The target was a RidA family protein from Streptomycetaceae, shown here as a sequence that may be one domain of it: MTLDEDLTLIDRLRLREFPAVPGRSGMVESGPGYHIAGLRVSEEFWDADAAEVAEAEEEFTAELTALVQALSLRWGAPETVDLTAQLERSAQGLPVRPPLDTLCGYVPRMQGWRVQGRWIGVGVGQGARELPFQLVAAIGEEGV
The binder was a 72-residue minibinder, and its starting design served as the first template: RTLREVVELVLKSFGIPETQEKLKIDDDEDVEKLAALLEERAGSTPKGRKRVRASIRLVELALEEARERARQ

Here is the predicted structure of the unmutated complex.
């Protein structure tokens, strides 16, 4: 997807009601208090050399940077959110608010905004060394 | 948190006493051994599996951070 398509999708999702039951439509997973969109997903890295992995990571990082810059023009400077705290809570069996309960498993850090009563975050995730990179956008309730 | 602190936090949260066998995490095989230990303690419930997965992810992130620091 292009940057403009990403921005359009994020703008639409932040205004869309949260469904009462978890479900998926295309690249978007939605449920009570969340929408999570996989804006871009890389290839898997089974037997890939280090150069391939580094190139993919660099590409996704550049796309995230462009997305953050565009959103910052609209909403101001983001807050950096370190999801390690949420991952620690999850490891202890303690509750974590969606969408962070899902995201903390593969996204280590996000850039977030609070806009018109909702939280919006973006980041790059990878669940394990062999798994794809993902450029992710997420919508949550304001108190996330 | 350091790798050691993360491993201690994980073991404590699963009710595993500080082991007389010092569990040293240096590579992926060590992480696999830890995963097996946690799975044995957690049981096969969906809640248990989620906790194990989160705990292993936490350890993996801490291990990568430790490796990166060692290269600097």
């Amino acid at each position: 997807m292009t940057l403009d398509e990403d921005l359009t999708l994020i703008d639409r999702l932040r205004l869309r009601e949260f469904p009462a039951v978890p479900g998926r439509s295309g690249m978007v997973e939605s449920g009570p208090g969340y929408h999570i969109a996989g804006l871009r997903v890389s290839e898997e890295f089974w037997d890939a050399d280090a150069a391939e992995v580094a190139e993919a990571e660099e590409e996704f990082t550049a796309e995230l940077t462009a997305l953050v810059q565009a959103l910052s023009l609209r909403w101001g400077a983001p807050e950096t959110v370190d999801l390690t705290a949420q991952l620690e809570r999850s490891a202890q069996g303690l509750p974590v608010r969606p969408p962070l309960d899902t995201l903390c498993g593969y996204v280590p850090r996000m850039q977030g905004w609070r806009v018109q009563g909702r939280w919006i975050g973006v980041g790059v995730g990878q669940g394990a060394r062999e798994l794809p990179f993902q450029l992710v956008a997420a919508i949550g309730e304001e108190g996330v | 948190r350091t790798l050691r602190e993360v491993v201690e936090l994980v073991l404590k949260s699963f009710g595993i006493p500080e082991t007389q066998e010092k569990l040293k995490i240096d590579d992926d095989e060590d992480v696999e051994k830890l995963a097996a230990l946690l799975e044995e303690r957690a049981g096969s419930t969906p809640k248990g599996r989620k906790r194990v997965r989160a705990s292993i992810r936490l350890v993996e992130l801490a291990l990568e951070e430790a490796r990166e620091r060692a290269r600097q």
Every structure and every effect on binding described below was computed by a structure prediction model, not measured, so whether any of these designs really binds is unknown.

The first variant carried one edit, A54R, in the binder's helix 3. A54 was a small side chain resting against the target's S90 and A91. Regarding the target, the A54R variant was predicted to be a better binder than the template, and it became the new template. R54 reached L87, S90, A91 and G105 of the target, hydrogen-bonded S90 and the backbone of D101, and formed a salt bridge with D101. The binder's K50 gained a salt bridge with D101 too. The likely reason is that a long, positive side chain could use an acidic residue that alanine could not.

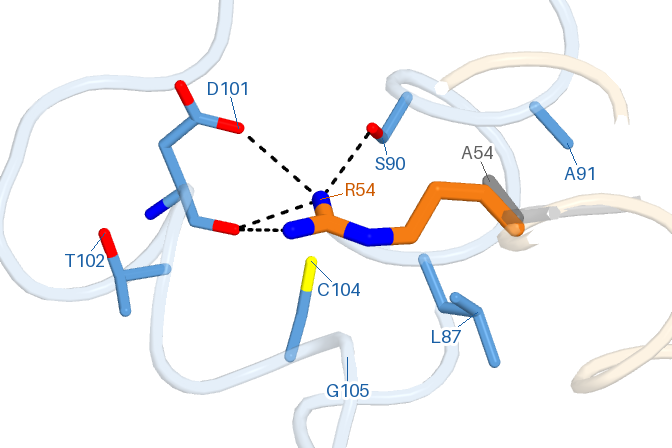
A54R on the binder, with the old side chain in gray, the new one in orange, and the target's L87, S90, A91, D101, T102, C104 and G105 in blue. Each close-up shows one of several predicted models, with close polar atoms joined by dashes; the text follows the consensus of the predictions, so the two can differ.

The next variant combined R1D, R54I and L61A. In the template, the binder's R1 lay against the target's E88 and formed a salt bridge with it, R54 made the contacts just described, and L61 only grazed L87. With R1D, R54I and L61A, the binder was predicted to hold the target much less firmly, so the template stayed. The model gave no dependable placement for this variant, so no new contacts can be read. Two of the edits removed positive charges that had faced acidic target residues, which may have contributed, but the three were not separated.

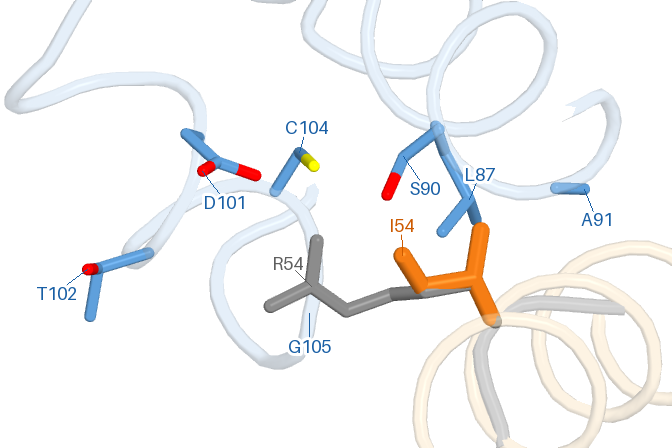
R54I, with the variant laid onto the earlier design's pose, near the target's L87, S90, A91, D101, T102, C104 and G105.

Three helix 3 edits came next: K50L, R51K and R57Q. K50 had its salt bridge with the target's D101. R51 hydrogen-bonded the backbone of A91 and lay against Q92 and G93, while R57 rested on L87 and G127 and hydrogen-bonded the backbone of Q126. The complex formed by the target and the binder bearing K50L, R51K and R57Q was predicted to be much looser than with the template, which was kept. Again the pose was too uncertain to show what replaced the old contacts. K50L and R57Q each gave up a positive charge, a plausible cost, though the blame cannot be divided.

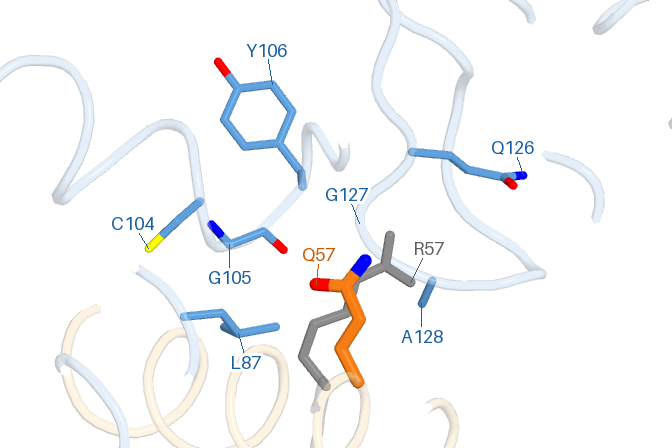
R57Q on the binder, near the target's L87, C104, G105, Y106, Q126, G127 and A128.

Another variant joined K22T and K24A, both in a binder loop with no steady target contact, to R51Q in helix 3, where R51 made the contacts listed above. Regarding the target, the K22T, K24A, R51Q variant was predicted to be a better binder than the template, and all three edits were carried forward. Q51 kept the hydrogen bond to the backbone of A91 and the contacts with Q92 and G93, and also rested against A91. Glutamine is polar, so it could plausibly do this work without a charge. Which edit brought the gain remains unknown.

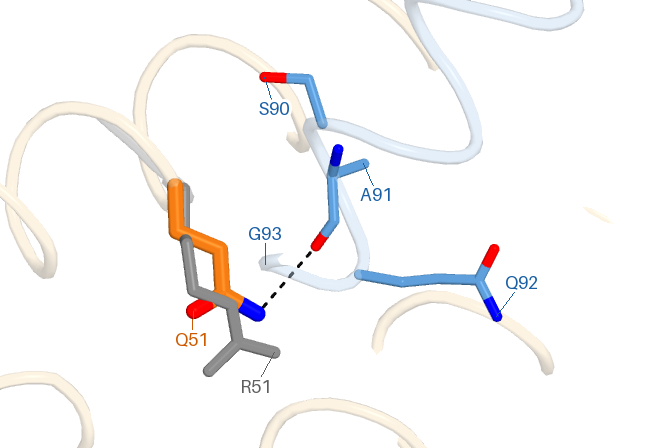
R51Q on the binder, beside the target's S90, A91, Q92 and G93.

R54E then tested the binder's position 54 alone, replacing the arginine that bonded with the target's S90 and D101 and lay along L87, A91 and G105. With R54E, the binder was predicted to hold the target much less firmly, and the template was retained. The pose shifted, leaving E54 with only slight contact with S90 and D101. K50 exchanged its salt bridge with D101 for a hydrogen bond to S90, R1 came away from E88, and Q51 from A91. A negative side chain facing the negative D101 would be expected to repel it.

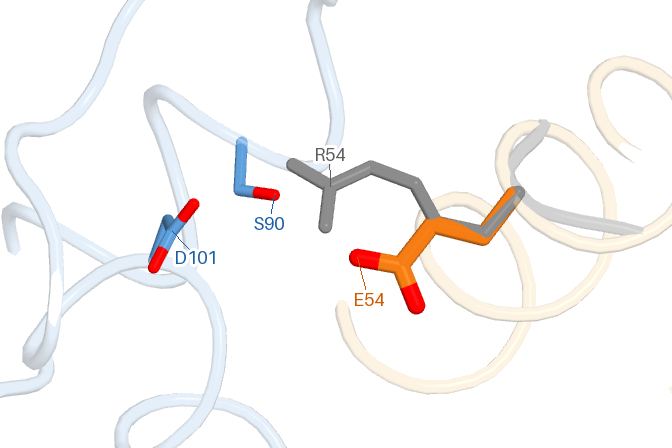
R54E, with the old binder laid onto the new pose, near the target's S90 and D101.

The following variant held V31I in helix 2, G43S in a loop and S55A in helix 3. V31 and G43 had no steady contact with the target, whereas S55 hydrogen-bonded the backbone of the target's A91. The complex formed by the target and the binder bearing V31I, G43S and S55A was predicted to be about as tight as with the template, which was not replaced. A55 could not make that hydrogen bond and only brushed A91. The bond may simply have contributed little.

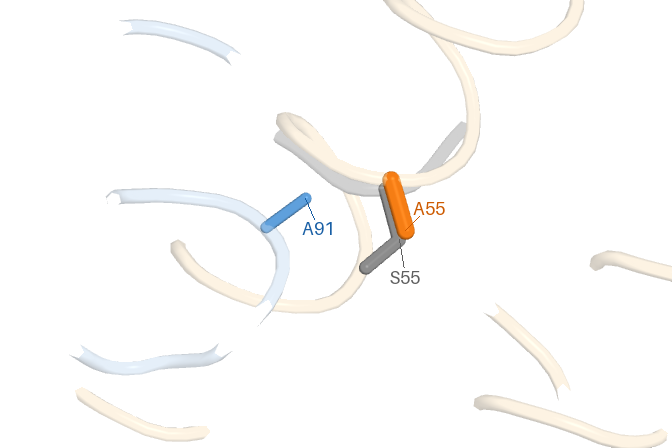
S55A on the binder, next to the target's A91.

K47Y was a single edit in helix 3, where the binder's K47 came only marginally near the target's G93. Regarding the target, the K47Y variant was predicted to be a much worse binder than the template, so it was dropped. Y47 settled against P108 of the target, but the whole pose moved and Q51 lost its contact with Q92. A bulky aromatic ring may have been too large for the original arrangement.

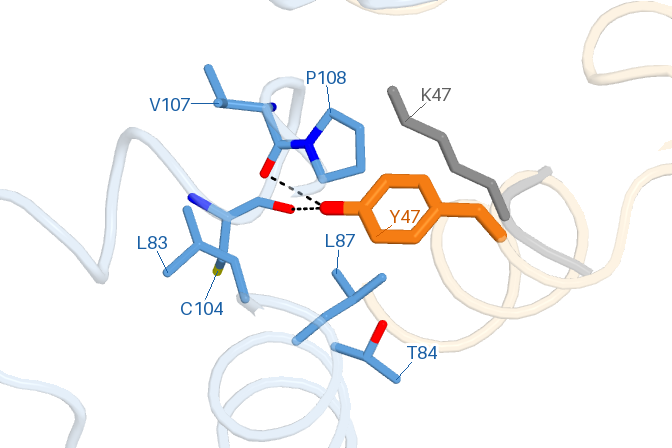
K47Y, with the old binder laid onto the new pose, near the target's L83, T84, L87, C104, V107 and P108.

R54K, S55H and L58A were then made together in helix 3. R54 held the target's S90 and D101, S55 hydrogen-bonded the backbone of A91, and L58 lay against L87 and E88. With R54K, S55H and L58A, the binder was predicted to hold the target much less firmly, and the template stood. No reliable pose emerged. L58A removed greasy bulk, and R54K kept the charge but not arginine's larger head group; either could have hurt, and the contacts cannot say which did.

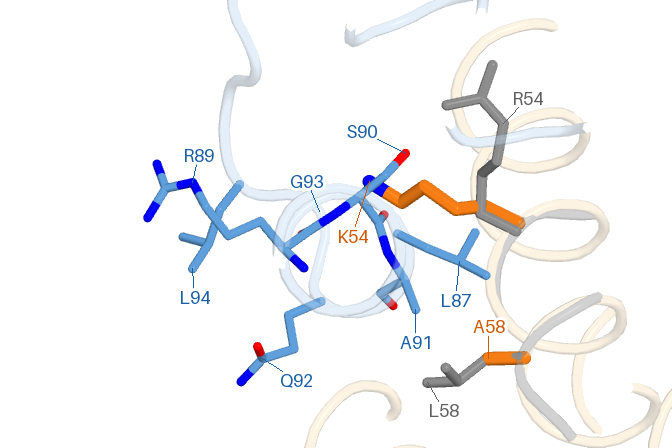
R54K and L58A, with the variant laid onto the earlier design's pose, near the target's L87, R89, S90, A91, Q92, G93 and L94.

E64D shortened an acidic side chain in helix 3 that had no steady target contact. The complex formed by the target and the binder bearing E64D was predicted to be about as tight as with the template, which remained in place. D64 formed a salt bridge with the target's R129, E60 came to rest on R129, and L61 on P108. Meanwhile, R57 lost its hydrogen bond to the backbone of G127. These gains and losses may have roughly cancelled.

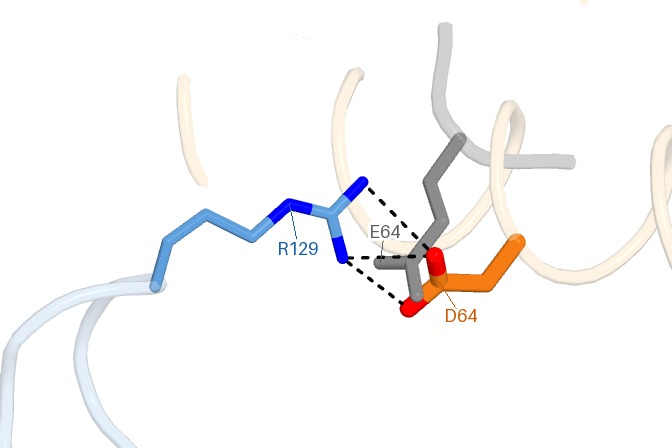
E64D on the binder, beside the target's R129.

R1Q, L58F and L61R came as a set. R1 paired with the target's E88, L58 rested on L87 and E88, and L61 had only a light touch on L87. Regarding the target, the R1Q, L58F, L61R variant was predicted to be about as good a binder as the template, and was not adopted. Q1 merely skimmed E88. F58 covered L87, E88 and A91, while R61 lay against L87 and P108 and hydrogen-bonded the backbone of C104. Elsewhere, L9 reached E88, R54 left A91, and R57 lost its bond to the backbone of G127. The new contacts may have offset the weakened one at E88.

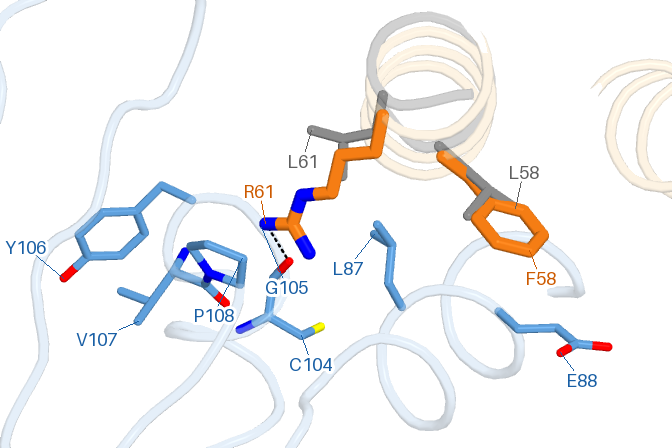
L58F and L61R on the binder, near the target's L87, E88, C104, G105, Y106, V107 and P108.

K12R and S13A in helix 1 were joined by the loop edit G43S. K12 and G43 had no steady target contact; S13 rested against the target's Q92. With K12R, S13A and G43S, the binder was predicted to hold the target about as firmly, and the template was unchanged. A13 still lay against Q92, though R54 lost its contact with A91. Position 13 probably needs only a small side chain, since serine and alanine served alike.

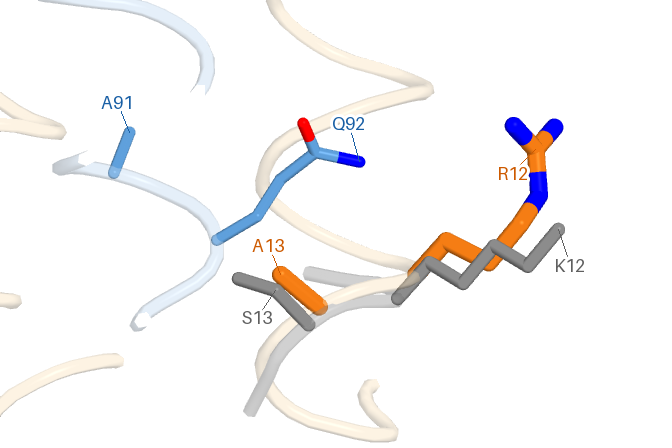
S13A and K12R on the binder, near the target's A91 and Q92.

S55A returned by itself, again replacing the serine that hydrogen-bonded the backbone of the target's A91. The complex formed by the target and the binder bearing only S55A was predicted to be about as tight as with the template, which was kept. A55 stayed just within reach of A91, without the hydrogen bond. Isolated, the edit suggests that this bond adds little.

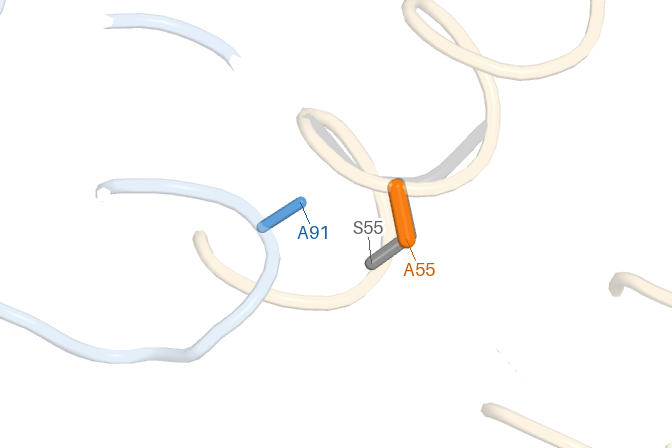
S55A as a single edit on the binder, next to the target's A91.

S13A was likewise made alone, at the helix 1 serine touching the target's Q92. Regarding the target, the S13A variant was predicted to be about as good a binder as the template, which it did not displace. A13 kept the contact with Q92, while Q51 lost its own contact with Q92 and R54 its contact with A91. The serine's hydroxyl seems dispensable here.

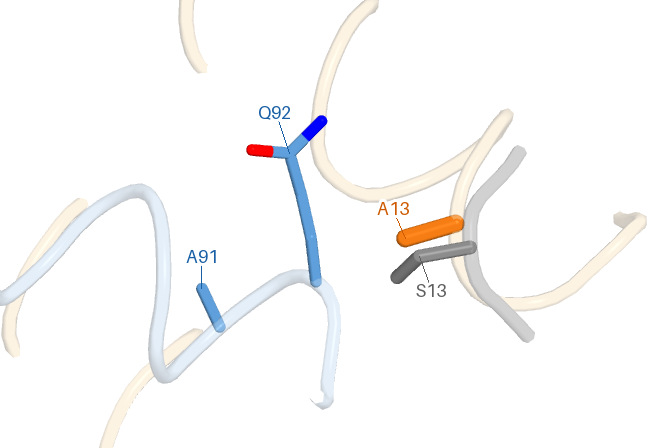
S13A as a single edit on the binder, near the target's A91 and Q92.

R57N changed only the helix 3 arginine that rested on the target's L87 and G127 and hydrogen-bonded the backbone of Q126 and G127. With R57N, the binder was predicted to hold the target much less firmly, so the template carried on. The model offered no trustworthy pose. Asparagine is shorter and uncharged, and probably could not replace arginine's reach.

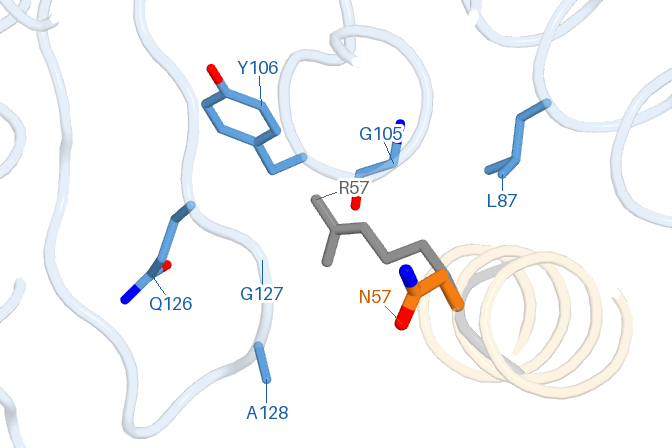
R57N, with the variant laid onto the earlier design's pose, near the target's L87, G105, Y106, Q126, G127 and A128.

R57N also appeared with S55H and R67K. Here R57 and S55 had the backbone contacts already described, and R67 sat close to the target's R129, a residue of like charge. The complex formed by the target and the binder bearing S55H, R57N and R67K was predicted to be much looser than with the template, which was retained. The pose was again unresolved. R57N had been just as harmful alone, so it may account for the result, leaving the other two edits unjudged.

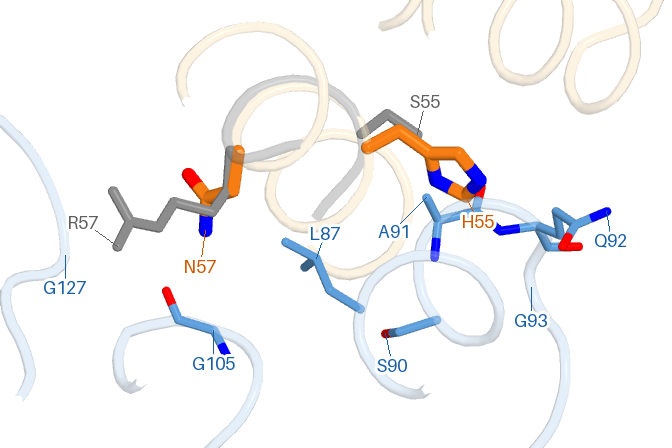
R57N and S55H, with the variant laid onto the earlier design's pose, near the target's L87, S90, A91, Q92, G93, G105 and G127.

F14M in helix 1 was combined with K47F and K50M in helix 3. F14 and K47 had only passing contact with the target's A91 and G93 respectively, and K50 formed the salt bridge with D101. Regarding the target, the F14M, K47F, K50M variant was predicted to be a much worse binder than the template, and it was set aside. No contacts could be assigned with confidence. Methionine cannot form K50's salt bridge, and K47F again placed an aromatic ring at position 47; either may have mattered.

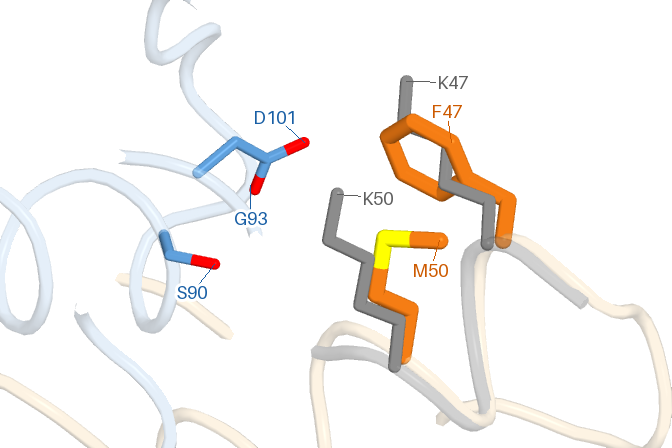
K47F and K50M, with the variant laid onto the earlier design's pose, near the target's S90, G93 and D101.

E18I, Q20E and A24N all fell in a binder loop without steady target contacts. With E18I, Q20E and A24N, the binder was predicted to hold the target about as firmly, and the template did not change. None of the new side chains gained a steady contact, which fits a loop lying away from the interface.

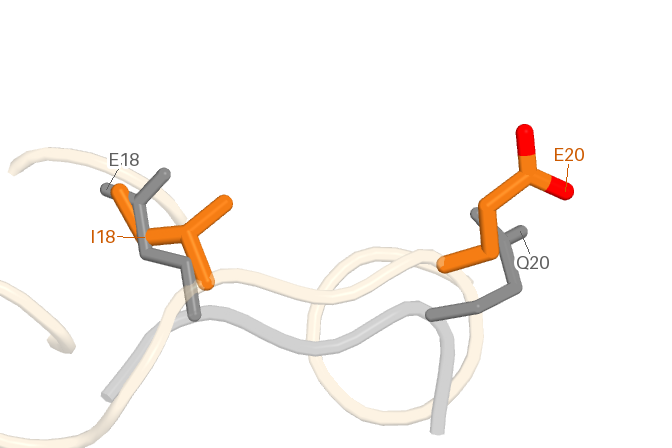
E18I and Q20E on the binder, with no target residue close enough to be drawn.

Q20E was also made alone, at the same loop position with no steady target contact. The complex formed by the target and the binder bearing Q20E was predicted to be about as tight as with the template, so the edit was not carried forward. E20 touched nothing steadily either, so the added negative charge probably had no nearby partner.

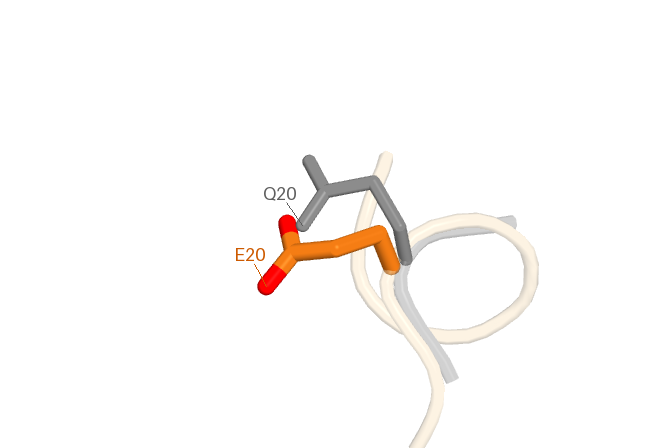
Q20E as a single edit on the binder, with no target residue close enough to be drawn.

The best design overall was therefore the template carrying A54R, K22T, K24A and R51Q, predicted to bind far better than the starting design: RTLREVVELVLKSFGIPETQETLAIDDDEDVEKLAALLEERAGSTPKGRKQVRRSIRLVELALEEARERARQ

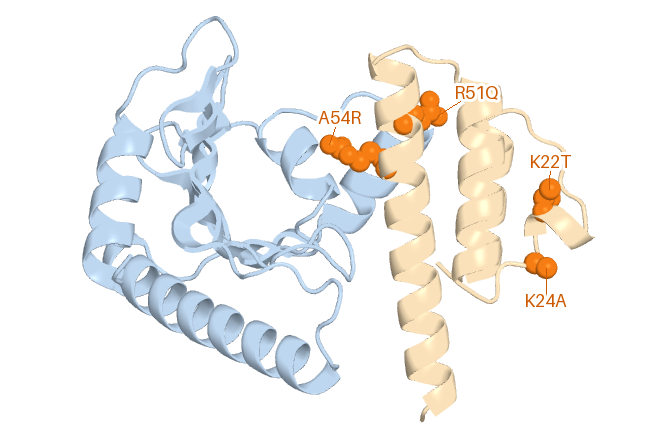
The whole complex, with the target in pale blue, the binder in pale orange, and the side chains that differ from the starting design as orange spheres.

For this target, the predictions favor a binder whose helix 3 carries the interface. Position 54 wants arginine, which can pair with the target's D101 and bond to S90; alanine was weaker there and glutamate much weaker. Position 57 also wants arginine, to reach L87 and the backbone of Q126 and G127, and asparagine alone was enough to undo the predicted binding. A positive residue at 50, facing D101, looks worth keeping, although its greasy replacements were only tried alongside other edits. Glutamine suits 51, with its share of the gain unproven. A sizeable greasy residue seems sensible at 58, where phenylalanine was tolerated in company and alanine appeared only in a failed combination.

Small residues suffice at 13 and 55, where serine and alanine were predicted to do about equally well. Avoid tyrosine at 47, be wary of other aromatics there, and keep negative charge away from D101. Edits to the loop around 18 to 24 are unlikely to help through direct contact, since that stretch has no steady hold on the target.